The target is a winged helix-turn-helix domain-containing protein from Pantoea sp. LMR881.

Target sequence: MDEVTSTHHCYRLNDLIEFCPFNKTLRSLVNAEAHTTLTAPAALCLKLLLEKHSEVVLQKEFYPYVWGKEGERTTTNTLYQNISLVRRGLSYIENDFGNVVQTIPRQGFKLDDALKVELIPGLELHTQLTVKNVINSQKNASLPLNFFFLKRRCL

Starting minibinder sequence: DEEEEEEFEDAAERFMDLYYDSEDEEFRRRNAALAAAMERYKDRKSKLSPEEFREFFRQVKRALQ

The two are predicted to dock like this:
């Protein structure tokens, strides 16, 4: 697998949700106030599903991936609890979005085939956010004193 | 027996999916004991007597209705 050299790539889901595995965050791409953070195990479950997004991820694949060696002692109930946390996190951002995580009987879990998944290099996304933040928050440049030149709107 | 074990695994997985995803507090309370028992039985099913297995299976199927 060709990984981006950046350690901070993110996923865009149906152009509605951004998931960043590095910091375990889910955020809305249409409502800047909607965001949440997953637990580490739940975030790893979602990451594995996204890495294999068109395929069924077998239950046995989750344990070592999510919990490493401790996966040998991790219960099935714990796996299902974390899948539920993924679904709830997604649905918190966008109503019913957790339904994209499907249980495949006697096998494991998969993402809905209709889900559009786009991998966004973290460096590129970070650069875009920085530029947008400067432009959008010129009035919020966090200047505690008079900054007349910035407020004169040389745009 | 193998068919019945597969049907149980299928039902148990559907139950755990339903239980942990449910926002219905009454459903969660009603089935909390079964969910706790699931952890013991699913991970130790080779130790169940046939009668214990069938009774557990009935409870799971009832919870799915």
């Amino acid at each position: 697998m060709d990984e981006v050299t950046s350690t901070h790539h993110c996923y865009r889901l149906n152009d509605l949700i951004e998931f960043c595995p590095f910091n375990k965050t889910l955020r809305s791409l249409v409502n800047a106030e909607a965001h949440t953070t997953l637990t580490a195990p739940a975030a790893l479950c979602l990451k594995l599903l996204l890495e294999k997004h068109s395929e069924v991820v077998l239950q046995k694949e989750f344990y070592p991936y999510v919990w490493g060696k401790e996966g040998e002692r991790t219960t099935t109930n714990t796996l299902y609890q974390n899948i539920s946390l993924v679904r709830r996190g997604l649905s918190y951002i966008e109503n019913d979005f957790g339904n994209v995580v499907q249980t495949i009987p006697r096998q494991g879990f998969k993402l809905d085939d209709a889900l559009k998944v786009e991998l966004i290099p973290g460096l590129e996304l970070h650069t875009q956010l920085t530029v947008k933040n400067v432009i959008n928050s010129q009035k919020n440049a966090s200047l505690p004193l008079n900054f007349f030149f910035l407020k004169r709107r040389c745009l | 027996d193998e068919e019945e074990e597969e049907e149980f695994e299928d039902a148990a997985e559907r139950f755990m999916d339903l239980y942990y995803d449910s926002e219905d507090e009454e459903f969660r309370r009603r089935n909390a004991a079964l969910a706790a028992a699931m952890e013991r039985y699913k991970d130790r099913k080779s130790k169940l007597s046939p009668e214990e297995f069938r009774e557990f299976f009935r409870q799971v199927k009832r919870a799915l209705q």

All structures and binding effects described here are computed predictions rather than measurements.

The first variant carries E13P, Y20R, D21E and E39N. Predicted affinity for the target: worsened. Neither the starting design nor this variant settles into a reliable position on the target, so there are no contacts to compare. Proline tends to disrupt a helix, and position 13 lies in the binder's first helix, but any of the four substitutions could be responsible. The starting sequence remains the working design.

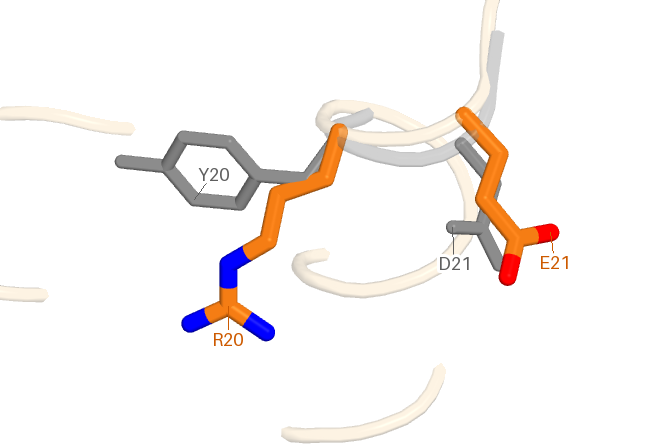
Y20R and D21E, with the old binder laid onto the new pose and no target residue near enough to draw; in the close-ups, old side chains are gray, new ones orange and target residues blue. The close-ups each come from a single predicted structure, whose polar contacts are dashed; a bond that most other predictions lack is treated as absent in the text.

Probably, A12F, Y41F, F57Y and K61R together leave the binder holding the target about as tightly as before, as modelled. These substitutions span all three helices, and apart from A12F they are conservative. The binding mode stays uncertain, and none is kept.

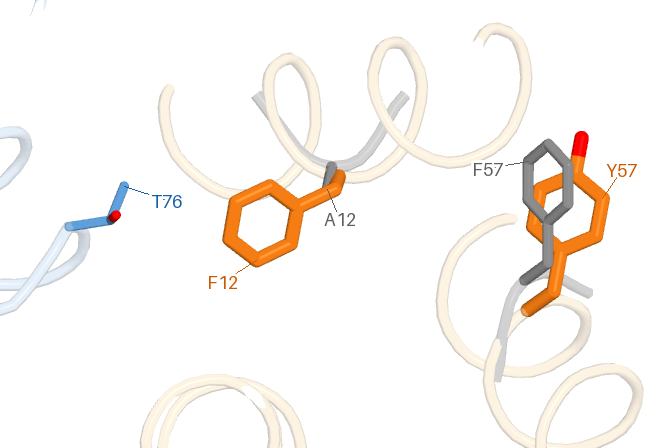
A12F and F57Y, shown with target Thr76.

So, the D10S and M38K variant versus the working design: the variant is predicted to bind more weakly. It removes a negative charge from helix 1 and puts a positive one in place of a hydrophobic side chain in helix 2. With no dependable placement for either design, contacts cannot explain the decline.

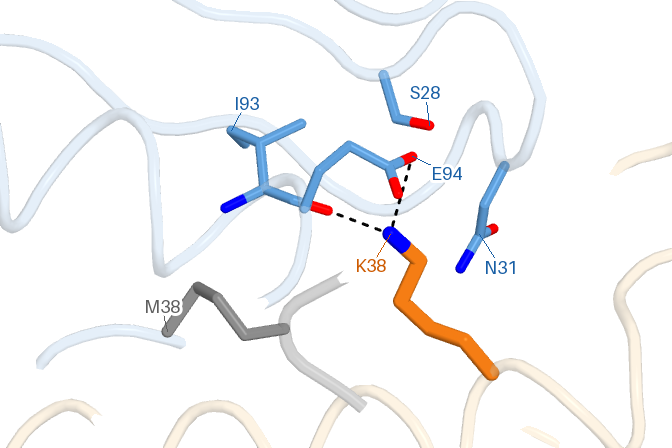
M38K, with the old binder laid onto the new pose, near target Ser28, Asn31, Ile93 and Glu94.

Next come E13W and Y20F, both in helix 1. Predicted affinity: improved. A well-defined complex now appears. Binder Trp13 lies against target Gln59, Tyr80, Thr103 and the stretch from Pro105 to Gly108. Binder Phe20, two turns along the same face, rests on target Asn77, Tyr80 and Gln81, while its backbone hydrogen-bonds to Ser84 and Arg88.

Tryptophan offers a broad, flat surface that glutamate lacks, and phenylalanine keeps tyrosine's ring without a hydroxyl to satisfy. The two rings plausibly anchor the helix around target Tyr80, although this variant cannot divide the credit between them. Both enter the working design.

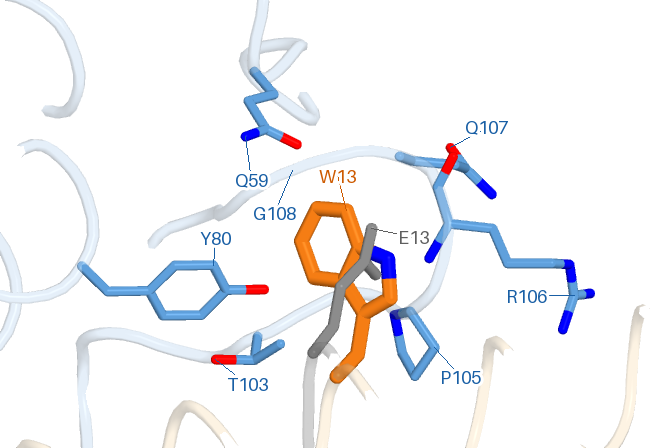
E13W among target Gln59, Tyr80, Thr103, Pro105, Arg106, Gln107 and Gly108.

W13I probably leaves the binder far less tightly bound, according to the prediction. Where Trp13 reaches from target Tyr80 across to the Pro105 loop, the isoleucine variant has no reliable placement at all. Because this is a single substitution, the lesson is fairly direct: hydrophobicity alone is not enough here. A short, branched side chain presumably cannot cover the surface that the indole ring does. Trp13 stays.

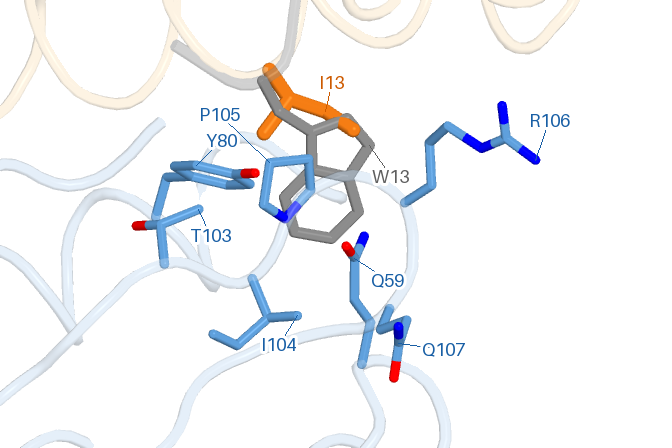
W13I, with target Gln59, Tyr80 and Thr103 through Gln107.

The D10W variant, set against the working design, is expected to bind far more weakly. Binder Asp10, in helix 1, touches target Pro105 and forms a salt bridge with Arg106. With tryptophan there, the binding mode becomes uncertain. The substitution removes the charge and adds considerable bulk, and either could matter. The side chain that suits position 13 does not suit the position one turn earlier.

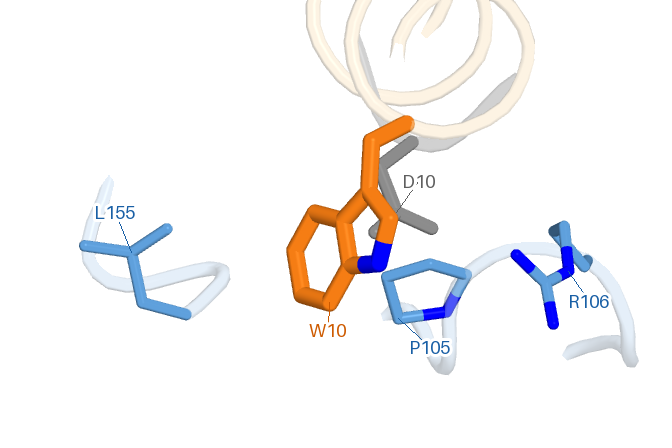
D10W beside target Pro105, Arg106 and Leu155.

Another variant pairs D17E with F20L. Modelled affinity: greatly worsened. In the working design, binder Asp17 makes a salt bridge with target Arg87 and both touches and hydrogen-bonds to Thr103. Glutamate keeps the charge but carries it farther from the helix, while leucine gives up the flat ring that Phe20 presents to target Tyr80. The variant no longer docks convincingly, and either change may be the cause.

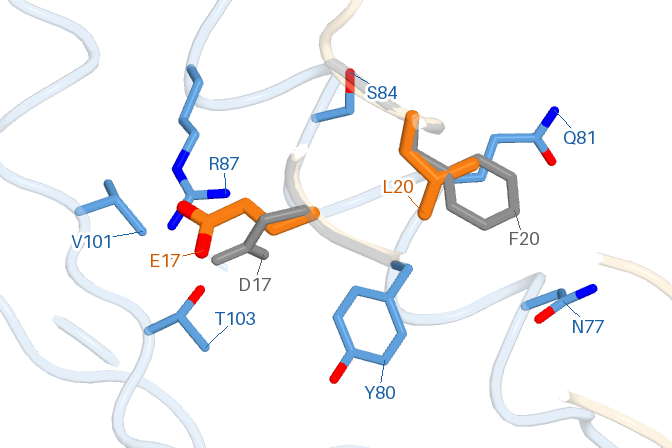
F20L and D17E, laid onto the earlier design's pose, with target Asn77, Tyr80, Gln81, Ser84, Arg87 and Thr103.

With E6D and F20N, the binder is likewise predicted to hold the target much less tightly. Binder Glu6 only grazes target Arg106, whereas Phe20 sits well within the interface. Replacing that ring with a small polar amide therefore seems the likelier reason that the defined complex disappears, though the two substitutions are not tested apart.

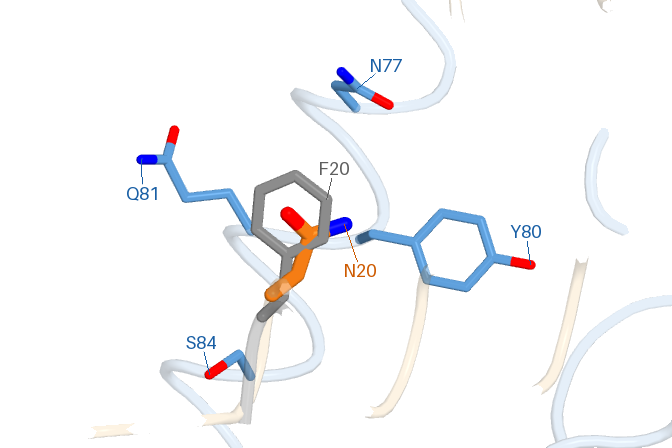
F20N, laid onto the earlier design's pose, with target Asn77, Tyr80, Gln81 and Ser84.

Now compare the E9D, D10E, M16H and E23I variant with the working design: its computed binding is far weaker. Before the changes, binder Glu9 and Asp10 both meet target Arg106, Met16 leans on Tyr80, and the loop residue Glu23 brushes Arg88. Afterward, no placement can be trusted. Swapping the two acids preserves their charge but alters their reach, and histidine is more polar and less flexible than methionine. No single substitution can be blamed, and all four are discarded.

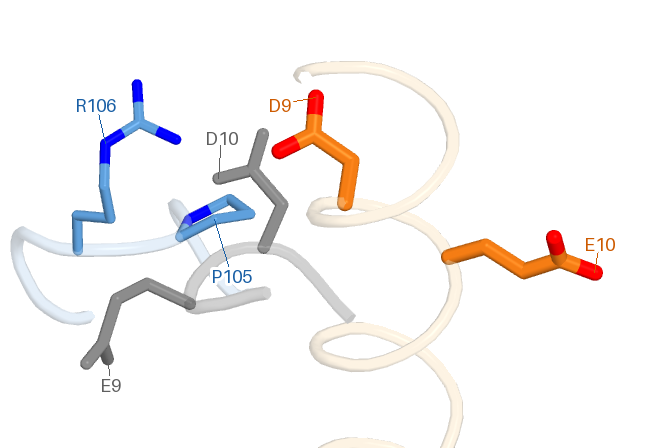
D10E and E9D, laid onto the earlier design's pose, beside target Pro105 and Arg106.

The following variant has D17R and F20M. Predicted affinity: sharply worsened. Arginine at binder position 17 would face target Arg87 with a like charge where aspartate makes a salt bridge, and methionine replaces the rigid Phe20 ring with a flexible chain. Again the docking becomes uncertain. Leucine, asparagine and methionine at position 20 have each accompanied a large predicted loss, which suggests a need for the ring, but each comes with a second substitution.

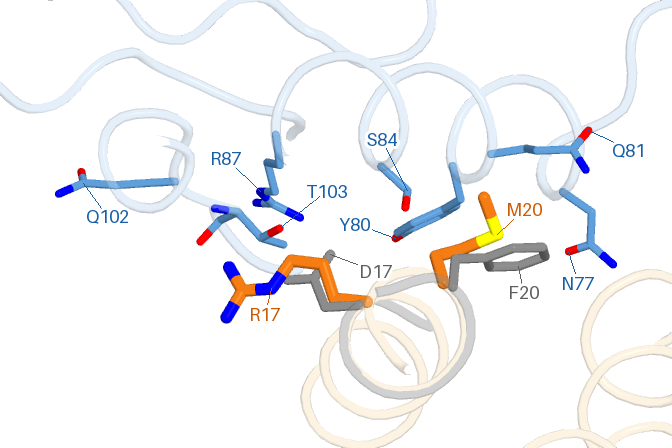
F20M and D17R, laid onto the earlier design's pose, with target Asn77, Tyr80, Gln81, Ser84, Arg87 and Thr103.

E7A, A36N, E39S and F57R probably leave the binder more tightly bound in the model. The contact changes are in helix 2. Binder Ala36 has no consistent partner, but Asn36 hydrogen-bonds to target Asn77. Binder Glu39 touches and hydrogen-bonds to target Thr75 and Asn77; the shorter Ser39 gives up Thr75, stays against Asn77 and bonds to its backbone.

Small, neutral polar groups may fit well around this target asparagine. Positions 7 and 57 make no lasting target contact before or after, yet an indirect contribution from them cannot be excluded. All four substitutions are carried forward.

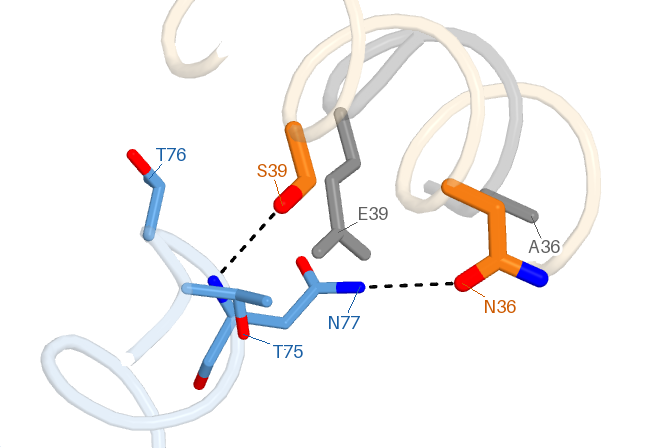
E39S and A36N, with target Thr75, Thr76 and Asn77.

For the D17E and A35E variant versus this new working design, the prediction is much weaker binding. Binder Ala35, in helix 2, makes only a glancing contact with target Asn77, while Asp17 engages Arg87 and Thr103. The variant has no well-defined position on the target. This is the second large drop involving D17E, so the shorter acid may be needed to meet both partners, although a glutamate at position 35 could also crowd the interface.

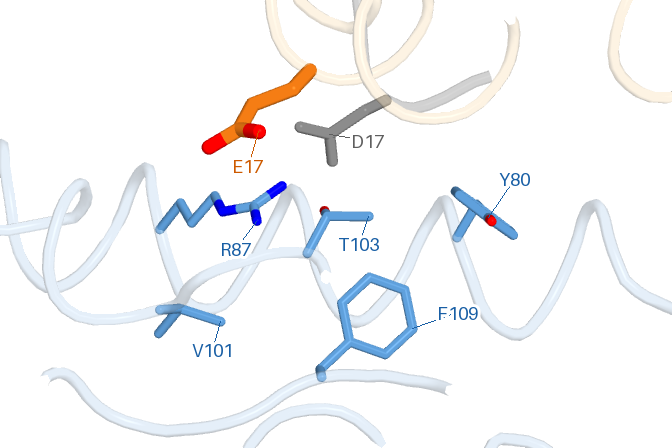
D17E, laid onto the earlier design's pose, with target Tyr80, Arg87, Val101, Thr103 and Phe109.

Next are A32R and K42M, both in helix 2. Computed affinity: greatly improved. Binder position 32 has no persistent target contact as either residue, and Met42 lies against target Thr76 just as Lys42 does. Methionine may suit that contact because it offers a similar long chain without a charge to shield from water.

Elsewhere, the backbone of binder Trp13 gains a hydrogen bond to target Tyr80, and binder Lys47 gains one to the backbone of target Thr74. The binder may be seating a little differently, but neither substitution can be credited alone. Both join the working design.

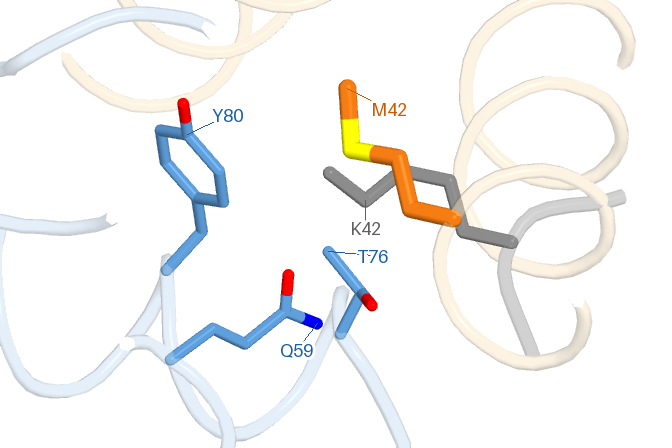
K42M, with target Gln59, Thr76 and Tyr80.

S46L, in the loop after helix 2, probably tightens binding, going by the prediction. Binder Ser46 skims target Gln59, Lys60 and Tyr63, whereas Leu46 has no regular contact with the target. The two hydrogen bonds just gained disappear, as does a contact between binder Glu6 and target Arg106. The contacts thus do not explain the improvement; an effect on the binder's own loop is one possibility. Leu46 is kept.

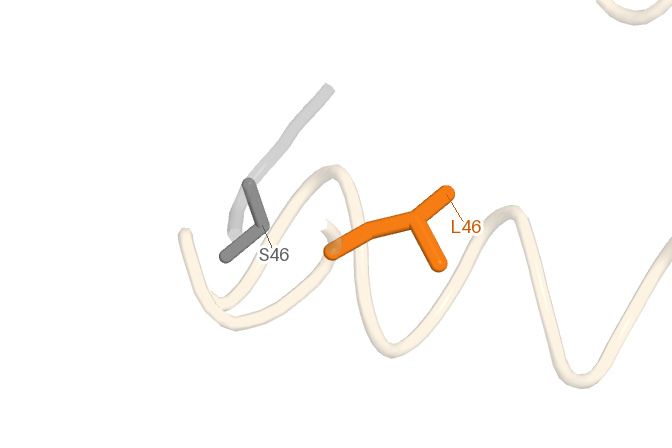
S46L, with the old binder laid onto the new pose and no target residue close enough to draw.

So, the W13E and S39E variant, which restores two starting residues, versus the working design: the variant is predicted to bind far more weakly. Here the complex remains defined, so the losses are visible. Binder Glu13 touches target Pro105 and hydrogen-bonds to the Arg106 backbone, but abandons Trp13's contacts with Gln59, Tyr80, Thr103, Gln107, Gly108 and Phe109.

Binder Glu39 recovers its contacts with target Thr75 and still bonds to Asn77, though binder Asn36 loses its own bond to Asn77. Given the result with W13I, removal of the tryptophan is likely the main cost. Neither reversal is adopted.

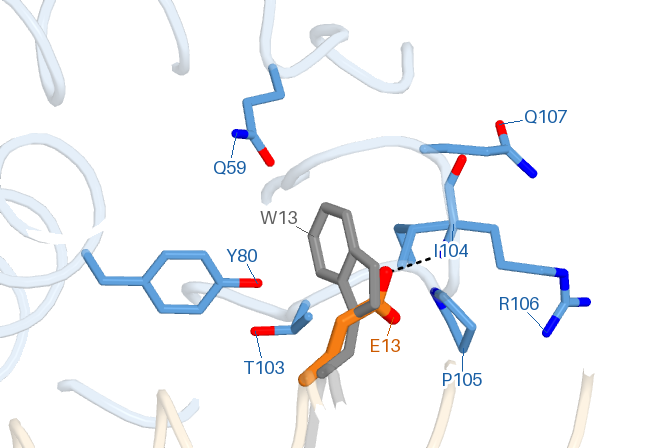
W13E, with target Gln59, Tyr80 and Thr103 through Gln107.

Another variant combines L18A in helix 1 with V60L in helix 3. Predicted affinity: about the same. Neither binder position makes sustained contact with the target before or after, although binder Glu6 returns to target Arg106. This pair of size changes away from the interface appears to be tolerated, and the working design stays as it is.

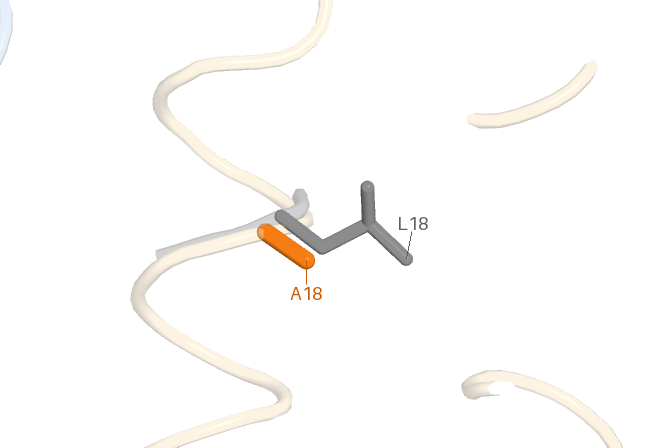
L18A, with no target residue near enough to be drawn.

D21H probably leaves the binder less tightly bound, as computed. Binder Asp21, in helix 1, hydrogen-bonds to target Ser84, forms a salt bridge with Arg87 and bonds through its backbone to Arg88. His21 still touches Ser84 and Arg87 and hydrogen-bonds to the latter, but the salt bridge and the other bonds are gone. Binder Ser22 also loses its backbone bond to target Arg88. A mostly neutral ring seems a poor replacement for a carboxylate beside these arginines, and Asp21 is retained.

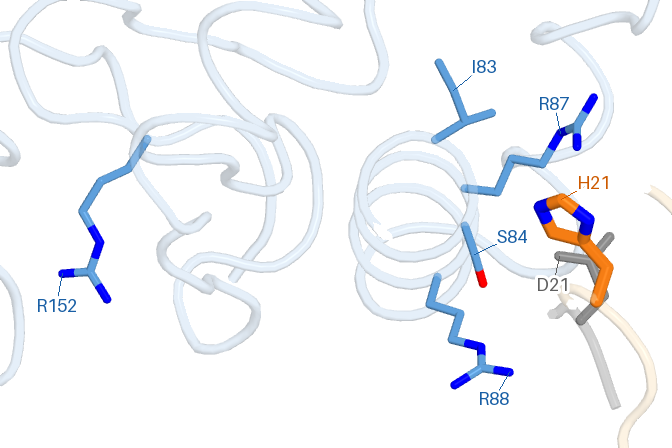
D21H, with target Ile83, Ser84, Arg87, Arg88 and Arg152.

The best design overall is the one reached with S46L, carrying E7A, E13W, Y20F, A32R, A36N, E39S, K42M, S46L and F57R. It has a confidently modelled interface and is predicted to bind far better than the start.

Final sequence: DEEEEEAFEDAAWRFMDLYFDSEDEEFRRRNRALANAMSRYMDRKLKLSPEEFREFRRQVKRALQ

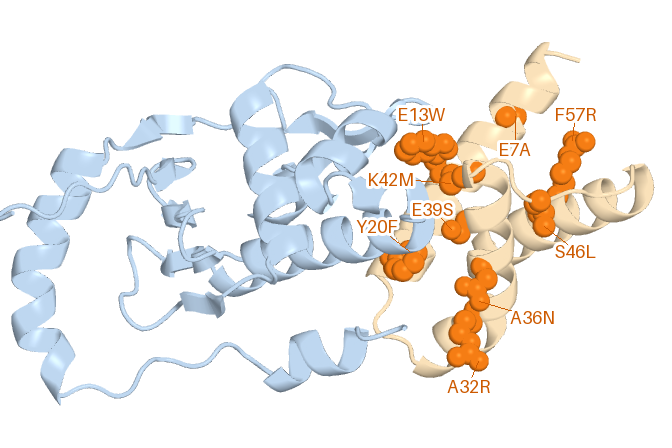
The whole final complex, with the target pale blue, the binder pale orange and side chains that differ from the start shown as orange spheres.

For this target, the predictions favor a helix that presents large nonpolar side chains around target Tyr80. The best-supported is tryptophan at binder position 13, which extends to the target's Pro105 loop. Met16 and Phe20 complete that face, with the case for phenylalanine resting on combined substitutions. Around them, the predictions favor acids facing the target's arginines: binder Glu9 and Asp10 at Arg106, and binder Asp17 and Asp21 at Arg87.

On helix 2, the favored design uses small polar residues, Asn36 and Ser39, against target Asn77. Binder Met42 rests on target Thr76, and binder Asp43 touches Thr75 and hydrogen-bonds to Thr76. Leucine is favored at binder position 46 despite making no regular target contact.

The clearest things to avoid, on these predictions, are isoleucine in place of Trp13, tryptophan in place of Asp10 and histidine in place of Asp21. Variants that lengthen or reverse the charge of Asp17, or remove the ring at position 20, also fare poorly, so even a conservative swap on this face of the binder deserves caution.